A lone aromatic residue, a tyrosine in a loop, marks one end of this site on an FMN-binding domain-containing protein from Actinomycetes. Beside it lie a strand and a helical surface, and the binder facing them is a 123-residue nanobody. All structures and effects described here are model predictions, untested by experiment.

Target sequence: MPGTGGSTSPSTSGSASRTVTGDAVDTRWGPVQVQLTVAGGKITDVQVVEYPANNGRDQEINAQALPVLVQETLSAQSARIDMVSGATVTSDGYIGSLQSALDRAGL

Starting nanobody: QVQLVESGGGLVQAGGSLRLSCAASGSISSNNLMGWYRQAPGKERELVAAIFSDGGTNYADSVKGRFTISRDNAKNTVYLQMNSLKPEDTAVYYCNFLDFTIRGNVLSVTTYWGKGTPVTVSS

Structure prediction before any mutation:
Amino acid sequence: MPGTGGSTSPSTSGSASRTVTGDAVDTRWGPVQVQLTVAGGKITDVQVVEYPANNGRDQEINAQALPVLVQETLSAQSARIDMVSGATVTSDGYIGSLQSALDRAGL
Amino acid sequence: QVQLVESGGGLVQAGGSLRLSCAASGSISSNNLMGWYRQAPGKERELVAAIFSDGGTNYADSVKGRFTISRDNAKNTVYLQMNSLKPEDTAVYYCNFLDFTIRGNVLSVTTYWGKGTPVTVSS
């Protein structure tokens, strides 16, 4: 049975859909790191792969702020988004990592 | 998997009102955001309003004071009351559902979109 282990023409990567991870941006509370899924020159998904969660209050604040930042990212399709009141440190880290990911994606 | 069903669009004269509805069905987490985006011809899709499962809201500046978002968690349905409509509100309105999963210091997002419901505001 030929061809069971070898393939010369695998699935596509790049222009169809791809995942691009931004720099982990250090903040005084810990790093923030964003990962994008990009297809057709558009951000189609955003994951926050690391954010500061040092205590229950910080966890609650960031858990409310990060979904807002993600929604703003999907709406704006850029890193030019509003910071979330009460979460400015995390917002800064998010935006920095997002911009890094956009730069790597060529957007 | 989540499915979204939109209704309530249509043609209305400037100054009028419409109410959009979007019902979500399927496996839905306790931490989610439902909302509305719109896209006019030749323009980028923009946020209109969003409401978290705990009731927190976010509105675009262009609709504040005219539009009200609400939700019925028992029906997993979001509503957009659009008052004082202007021709500039003409667009296809898309229901959006973001399902959030938090594990430690990681936030994962699954995104769902409705098929869109056209709204036309004539002068």
């Amino acid at each position: 049975m030929p061809g069971t282990g070898g393939s010369t023409s695998p699935s596509t990567s790049g222009s169809a859909s791809r995942t691009v991870t931004g720099d982990a941006v250090d903040t005084r509370w810990g790093p923030v790191q964003v990962q994008l899924t990009v297809a057709g020159g558009k951000i189609t998904d955003v994951q926050v792969v690391e954010y500061p969660a040092n205590n229950g209050r910080d966890q609650e604040i960031n858990a409310q702020a990060l979904p807002v930042l993600v929604q703003e990212t999907l709406s704006a399709q850029s890193a030019r988004i509003d910071m979330v009141s009460g979460a400015t440190v995390t917002s800064d880290g998010y935006i920095g990592s997002l911009q890094s990911a956009l730069d790597r994606a060529g957007l | 998997q989540v499915q979204l069903v939109e209704s309530g669009g249509g043609l209305v004269q400037a100054g009028g009102s419409l109410r959009l509805s979007c019902a979500a069905s399927g496996s839905i987490s306790s931490n989610n955001l439902m909302g509305w985006y719109r896209q006019a011809p030749g323009k980028e899709r923009e946020l209109v309003a969003a409401i978290f499962s705990d009731g927190g809201t976010n509105y675009a500046d262009s609709v504040k004071g005219r539009f009200t978002i609400s939700r019925d968690n028992a029906k997993n349905t979001v509503y957009l009351q659009m008052n004082s409509l202007k021709p500039e509100d003409t667009a296809v309105y898309y229901c959006n559902f973001l399902d959030f999963t938090i594990r430690g210091n990681v936030l994962s997002v699954t995104t769902y979109w409705g098929k869109g419901t056209p709204v036309t505001v004539s002068s």

Numbering runs sequentially along each chain, without an antibody scheme. At the outset, binder Asn105 and Leu107 in CDR3 form backbone hydrogen bonds with target Tyr51 and Val48, while binder Leu33, Tyr37 and Leu47 gather around target Gln71. Each round mutates the reference, meaning the best binder so far.

Round 1. In which direction does p.Leu33Ile/p.Asn58Glu/p.Asn105Gln push predicted binding?

Prediction: Sharply downward, so the reference stays. In the reference, binder Leu33 (CDR1) rests on target Gln71, Asn58 (CDR2) grazes it, and Asn105 pairs with the backbone of target Tyr51. The variant cannot be placed reliably, so contacts do not reveal which mutation is responsible.

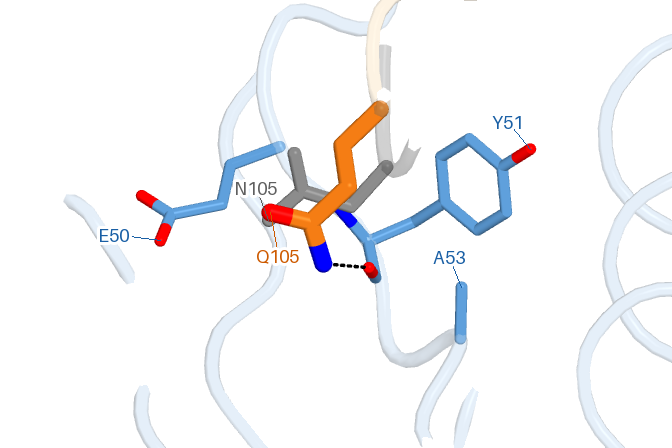
The p.Asn105Gln site, with the old side chain gray, the new one orange, and target Glu50, Tyr51 and Ala53 blue. The close-ups each come from a single predicted structure, whose polar contacts are dashed; the text follows the consensus of the predictions, so the two can differ.

Round 2. Should I prioritize p.Leu33Met/p.Val106Phe/p.Leu107Val when choosing which binders to make?

Prediction: No, deprioritize it; expected binding falls steeply. Besides changing the contact with target Gln71, this alters binder Val106, which lies against target Val49, and Leu107, which meets target Val48 and Pro67. A shorter valine might fail to span strand and helix, but no dependable pose is available to show it.

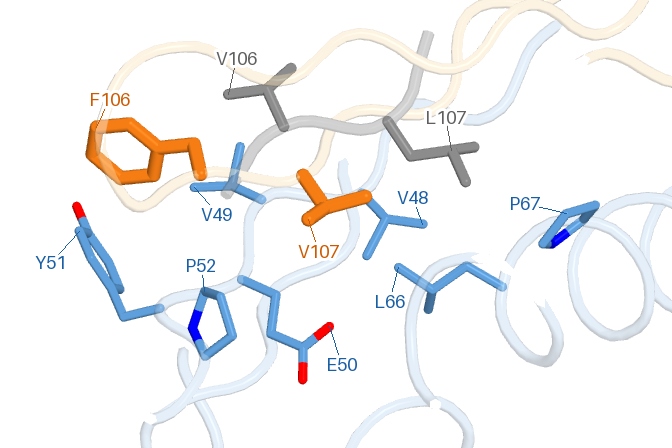
Mutations p.Leu107Val/p.Val106Phe near target Val48, Val49, Leu66 and Pro67.

Round 3. If the binder carried p.Leu98Asn/p.Val106Phe/p.Leu107His, would its modelled binding get stronger?

Prediction: No, it would weaken greatly, leaving the pose uncertain. Binder Leu98 in CDR3 originally brushes target Gln71 and Leu74. Both it and binder Leu107 become polar, plausibly a poor match for hydrocarbon side chains such as target Leu74 and Val48.

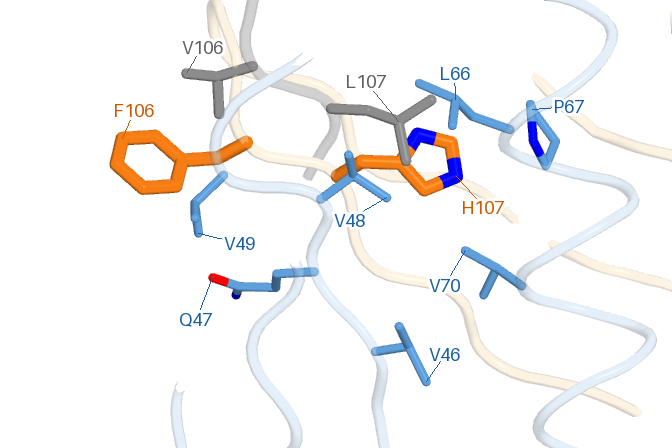
Mutations p.Leu107His/p.Val106Phe beside target Val48, Val49, Pro67 and Val70.

Round 4. In which direction does p.Asn31Leu/p.Asn58Arg/p.Val109Thr push predicted binding?

Prediction: Upward, and this becomes the reference. Binder Arg58 reaches farther than asparagine, lying against target Val68, hydrogen bonding to Gln71 and forming a salt bridge with Glu72. In CDR3, Thr109 keeps valine's branched shape and its contact with target Val70, adding hydrogen bonds to the target's Val46 backbone and, through its own backbone, to Gln47. In CDR1, Leu31 skims target Ala63 and Pro67, where asparagine had no lasting contact. Any of these may contribute.

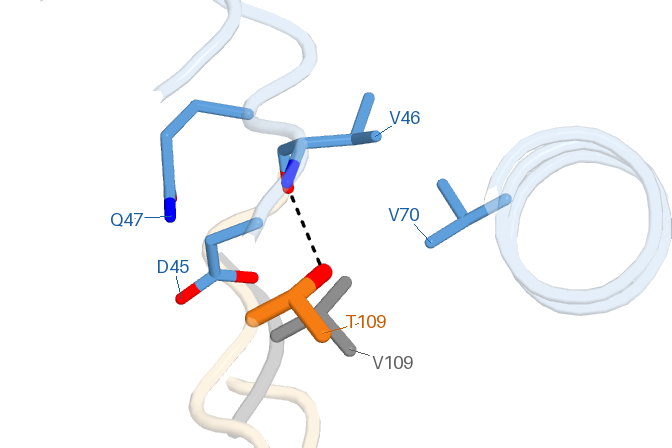
Mutation p.Val109Thr among target Asp45, Val46, Gln47 and Val70.

Round 5. Should I prioritize p.Ser29Asp/p.Asp99Ser/p.Val106Asn?

Prediction: No; computed binding falls, and the reference stands. Binder positions 29 (CDR1) and 99 (CDR3) make no consistent contact before or after. Binder Asn106 still rests on target Val49 and adds a hydrogen bond to its backbone, but binder Arg58 loses its packing against target Glu72. An extra hydrogen bond does not guarantee a gain.

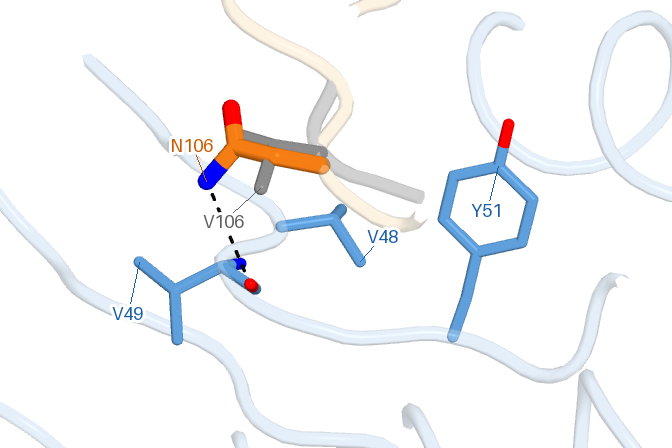
Mutation p.Val106Asn with target Val48, Val49 and Tyr51.

Round 6. If the binder carried p.Leu31Pro, would its modelled binding get stronger?

Prediction: No, it would probably weaken, so leucine stays. Proline gives up the light touch of binder Leu31 on target Ala63 and Pro67. Its ring has less reach and may also constrain CDR1.

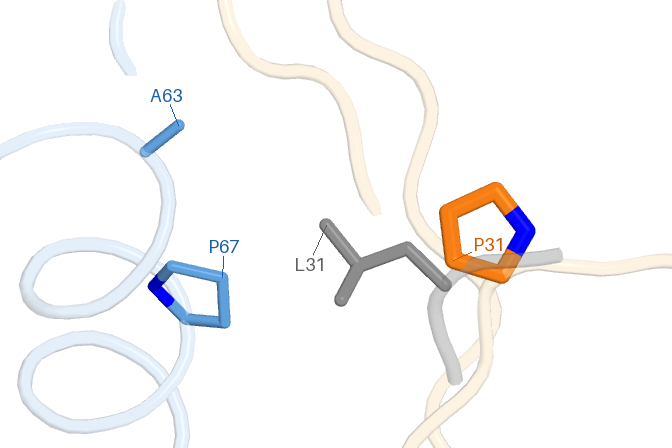
Mutation p.Leu31Pro opposite target Ala63 and Pro67.

Round 7. Which way does p.Leu33Arg/p.Leu107Ile/p.Thr111Asn push predicted binding?

Prediction: Far downward, with no trustworthy pose. In the reference, binder Leu33 meets target Gln71, Leu107 nestles among target Val48, Leu66 and Pro67, and Thr111 (CDR3) hydrogen bonds to target Asp45. Isoleucine's different branching might fit poorly, although either accompanying mutation could also explain the loss.

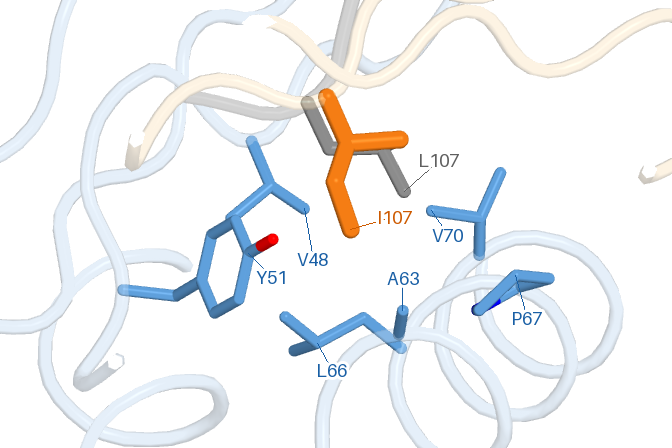
Mutation p.Leu107Ile amid target Val48, Leu66, Pro67 and Val70.

Round 8. Does p.Leu98Tyr/p.Phe100Leu/p.Ser108Pro deserve priority?

Prediction: No; expected binding drops heavily. Before these CDR3 changes, Leu98 lies against target Gln71 and Leu74, Phe100 covers target Pro67 and Val70, and Ser108 hydrogen bonds to target Gln47. The new contacts are unresolved, but reshaping the side chains that face the helix while removing a hydrogen bond donor could disturb both surfaces.

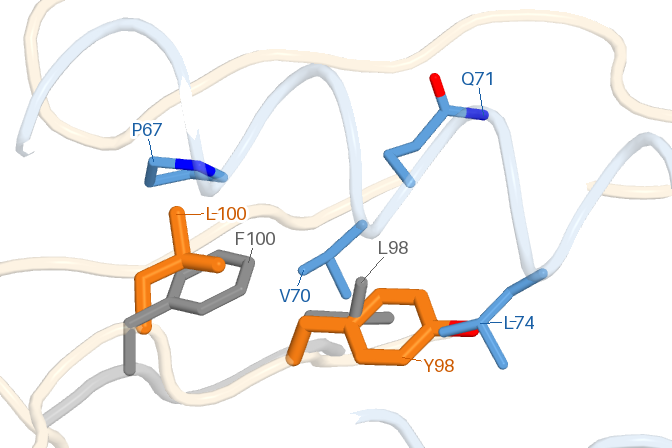
Mutations p.Leu98Tyr/p.Phe100Leu, overlaid on the earlier design's pose, with target Pro67, Val70, Gln71 and Leu74.

Round 9. If the binder carried p.Leu33Ser/p.Arg103Gly/p.Val106Asn, would its modelled binding get stronger?

Prediction: Yes, it would, and all three enter the reference. In CDR3, Arg103 had no stable contact, whereas the Gly103 backbone hydrogen bonds to target Tyr51, perhaps because glycine lets the loop turn more freely. Binder Ile102 now also leans on that tyrosine. The smaller Ser33 only grazes target Gln71, to which framework Tyr37 gains a hydrogen bond. Binder Asn106 stays against target Val49; since it also appears in the round 5 loss, its own contribution is unclear.

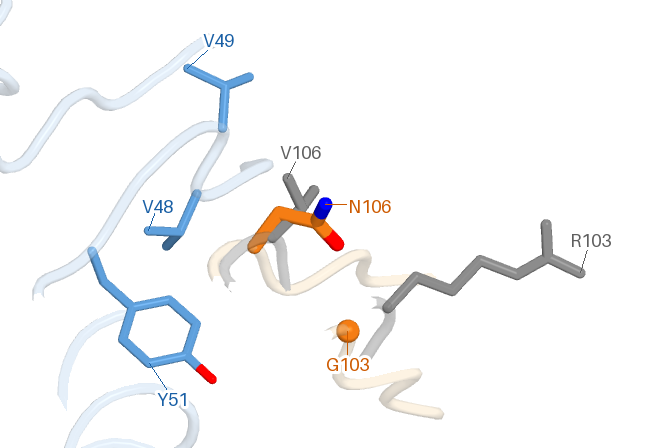
Mutations p.Val106Asn/p.Arg103Gly alongside target Val48, Val49 and Tyr51.

Round 10. In which direction does p.Ile102Glu push predicted binding?

Prediction: Downward, so isoleucine stays. Binder Ile102 sits snugly against target Tyr51 and Ala63, while glutamate merely brushes them and Gln59. Other contacts shift too, with binder Thr109 leaving target Val70. This single mutation suggests that the target's ring and methyl group prefer a nonpolar neighbour to a charge.

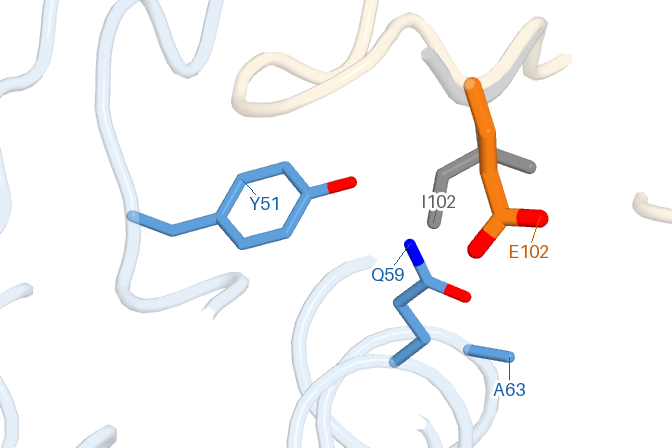
Mutation p.Ile102Glu facing target Tyr51, Gln59 and Ala63.

Round 11. Should I prioritize making p.Phe100Trp/p.Gly103Leu/p.Thr109Tyr?

Prediction: No; computed binding falls a long way. Each side chain grows where the binder already meets the target: Phe100 at target Pro67 and Val70, Gly103 at target Tyr51, and Thr109 at target Val46, Gln47 and Val70. Crowding is plausible, though the variant has no reliable placement to confirm it.

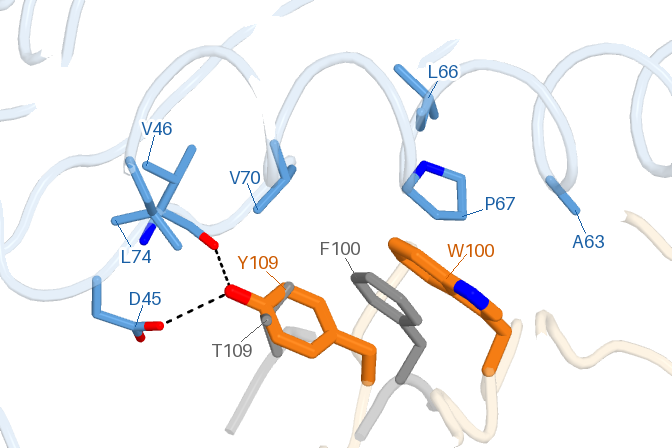
Mutations p.Thr109Tyr/p.Phe100Trp near target Val46, Pro67, Val70 and Leu74.

Round 12. With p.Arg58His/p.Phe100Leu/p.Asn106Ile, would modelled binding get stronger?

Prediction: No, it would be much weaker. Shorter, mostly neutral histidine is unlikely to keep the salt bridge to target Glu72, and leucine offers target Pro67 and Val70 less surface than phenylalanine. The binder's contact residue for target Val49 changes as well. Without a credible pose, the cause remains conjecture.

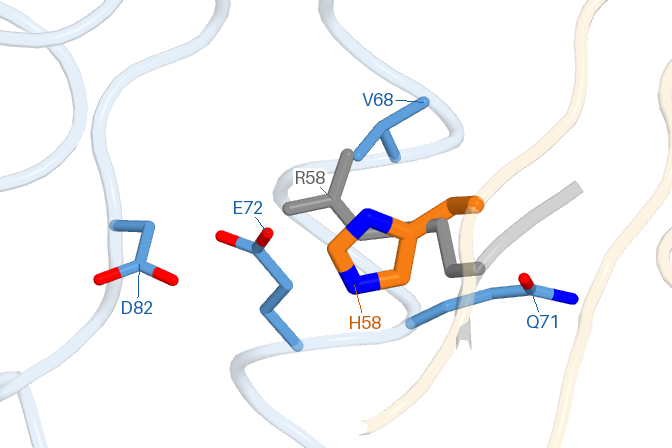
Mutation p.Arg58His with target Val68, Gln71 and Glu72.

Round 13. In which direction does p.Asp54Asn push predicted binding?

Prediction: Upward, giving a new reference. In CDR2, Asp54 hydrogen bonds to target Gln64, whereas Asn54 settles against target Val68. A neutral amide may be easier to hold beside valine than a carboxylate. Binder Ser33 takes over from Tyr37 in hydrogen bonding to target Gln71, binder Phe52 shifts from target Pro67 to Glu72, and framework Leu47 moves from target Gln71 to Ser75.

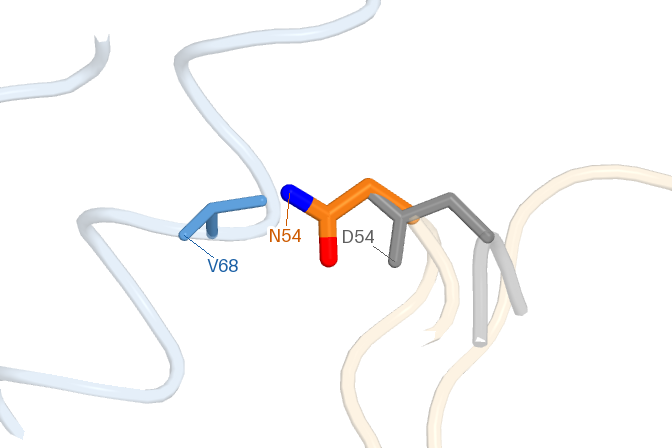
Mutation p.Asp54Asn beside target Val68, with the old binder overlaid on the new pose.

Round 14. Should I give priority to p.Leu98Asp/p.Asn105Gln/p.Leu107Arg?

Prediction: No; expected binding plunges, and no clear pose emerges. Charges replace the leucines facing target Leu74 and the target's Val48, Leu66 and Pro67 cluster, where shedding their water would likely be costly. The binder residue paired with the backbone of target Tyr51 also lengthens.

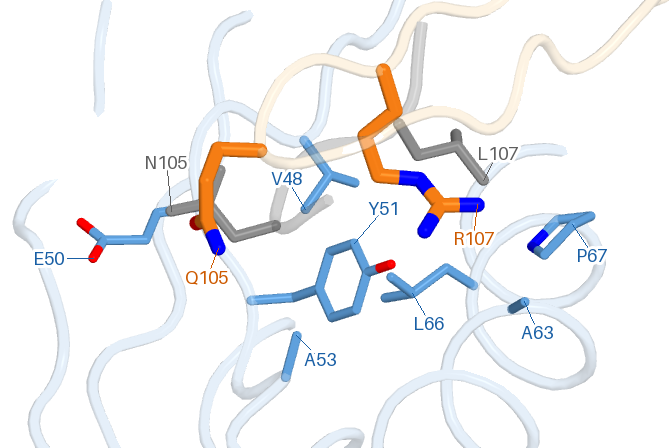
Mutations p.Leu107Arg/p.Asn105Gln, superimposed on the earlier design's pose, with target Val48, Tyr51, Leu66 and Pro67.

Round 15. If the binder carried p.Asn54Leu/p.Asn105Tyr/p.Thr111Phe, would its modelled binding get stronger?

Prediction: No, it would weaken severely. In the reference, binder Asn54 touches target Val68, Asn105 pairs with target Tyr51, and Thr111 skims target Thr44, Asp45 and Leu74. All become bulkier and more hydrophobic, but the variant's placement is too uncertain for contacts to explain the loss.

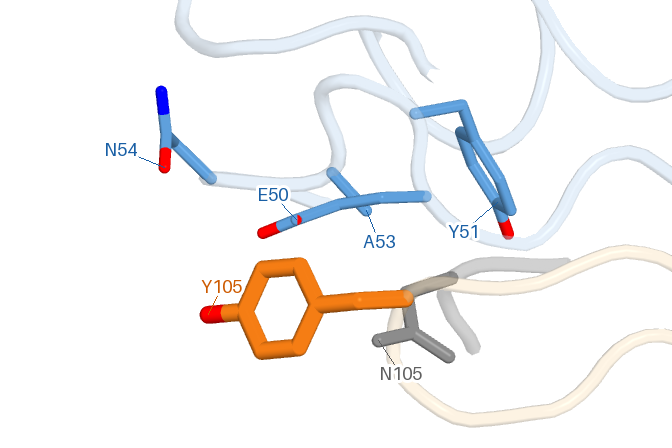
Mutation p.Asn105Tyr near target Glu50, Tyr51 and Ala53.

Round 16. Which way does p.Asn54Arg/p.Leu107Ala/p.Thr109Ser push predicted binding?

Prediction: Steeply downward, leaving the reference unchanged. Binder Ala107 keeps the backbone bond to target Val48 but loses leucine's packing against Val48, Leu66 and Pro67. Binder Ser109 still bonds to target Val46, trades target Gln47 for Asp45 and loses Val70. Binder Arg54 leaves target Val68 for Gln64 and a salt bridge with Glu60. The new polar contacts apparently cannot make up for the lost nonpolar ones.

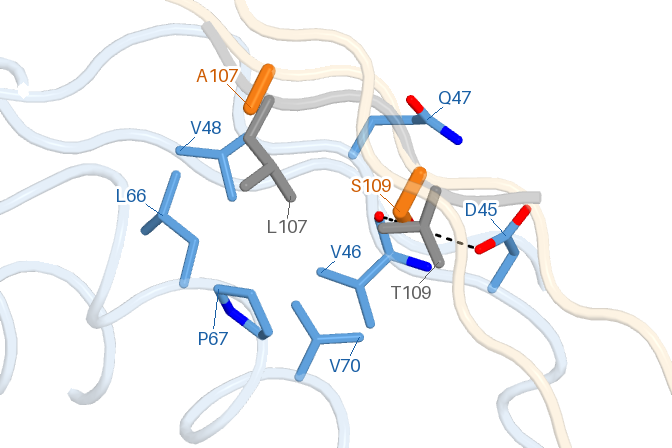
Mutations p.Leu107Ala/p.Thr109Ser with target Asp45, Val46, Val48, Leu66, Pro67 and Val70.

The best design overall comes from round 13 and is predicted to bind far better than the starting nanobody. It carries p.Asn31Leu/p.Leu33Ser/p.Asp54Asn/p.Asn58Arg/p.Arg103Gly/p.Val106Asn/p.Val109Thr.

Final sequence: QVQLVESGGGLVQAGGSLRLSCAASGSISSLNSMGWYRQAPGKERELVAAIFSNGGTRYADSVKGRFTISRDNAKNTVYLQMNSLKPEDTAVYYCNFLDFTIGGNNLSTTTYWGKGTPVTVSS

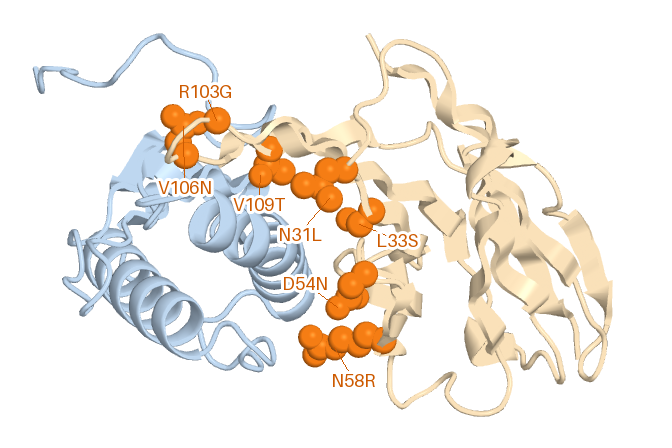
The whole final complex, with the target pale blue, the binder pale orange and side chains that differ from the start as orange spheres.

What does this target want from a binder? The predictions favor a CDR3 that hydrogen bonds along the target's backbone through binder positions 105, 107 and 109 while laying nonpolar side chains against the helix. That means Leu107 at target Val48, Leu66 and Pro67, Phe100 over target Pro67 and Val70, Leu98 by target Leu74, and Ile102 against target Tyr51 and Ala63. Flexible Gly103 and small, branched Thr109 complete the loop, though both arrive in combined changes.

Elsewhere on the binder, they favor leucine at 31, a small polar residue at 33 beside target Gln71, and neutral asparagine at 54 beside target Val68. Binder Arg58 belongs to a favorable combination, although its salt bridge is not among the final design's main contacts.

Single mutations argue against a negative charge at binder position 54 or 102, and probably against proline at 31. Every variant replacing binder Leu98, Phe100, Asn105 or Leu107 is predicted to be far worse, always alongside other mutations, so the cautious choice is to keep all four and to avoid trading their fit for extra polar contacts.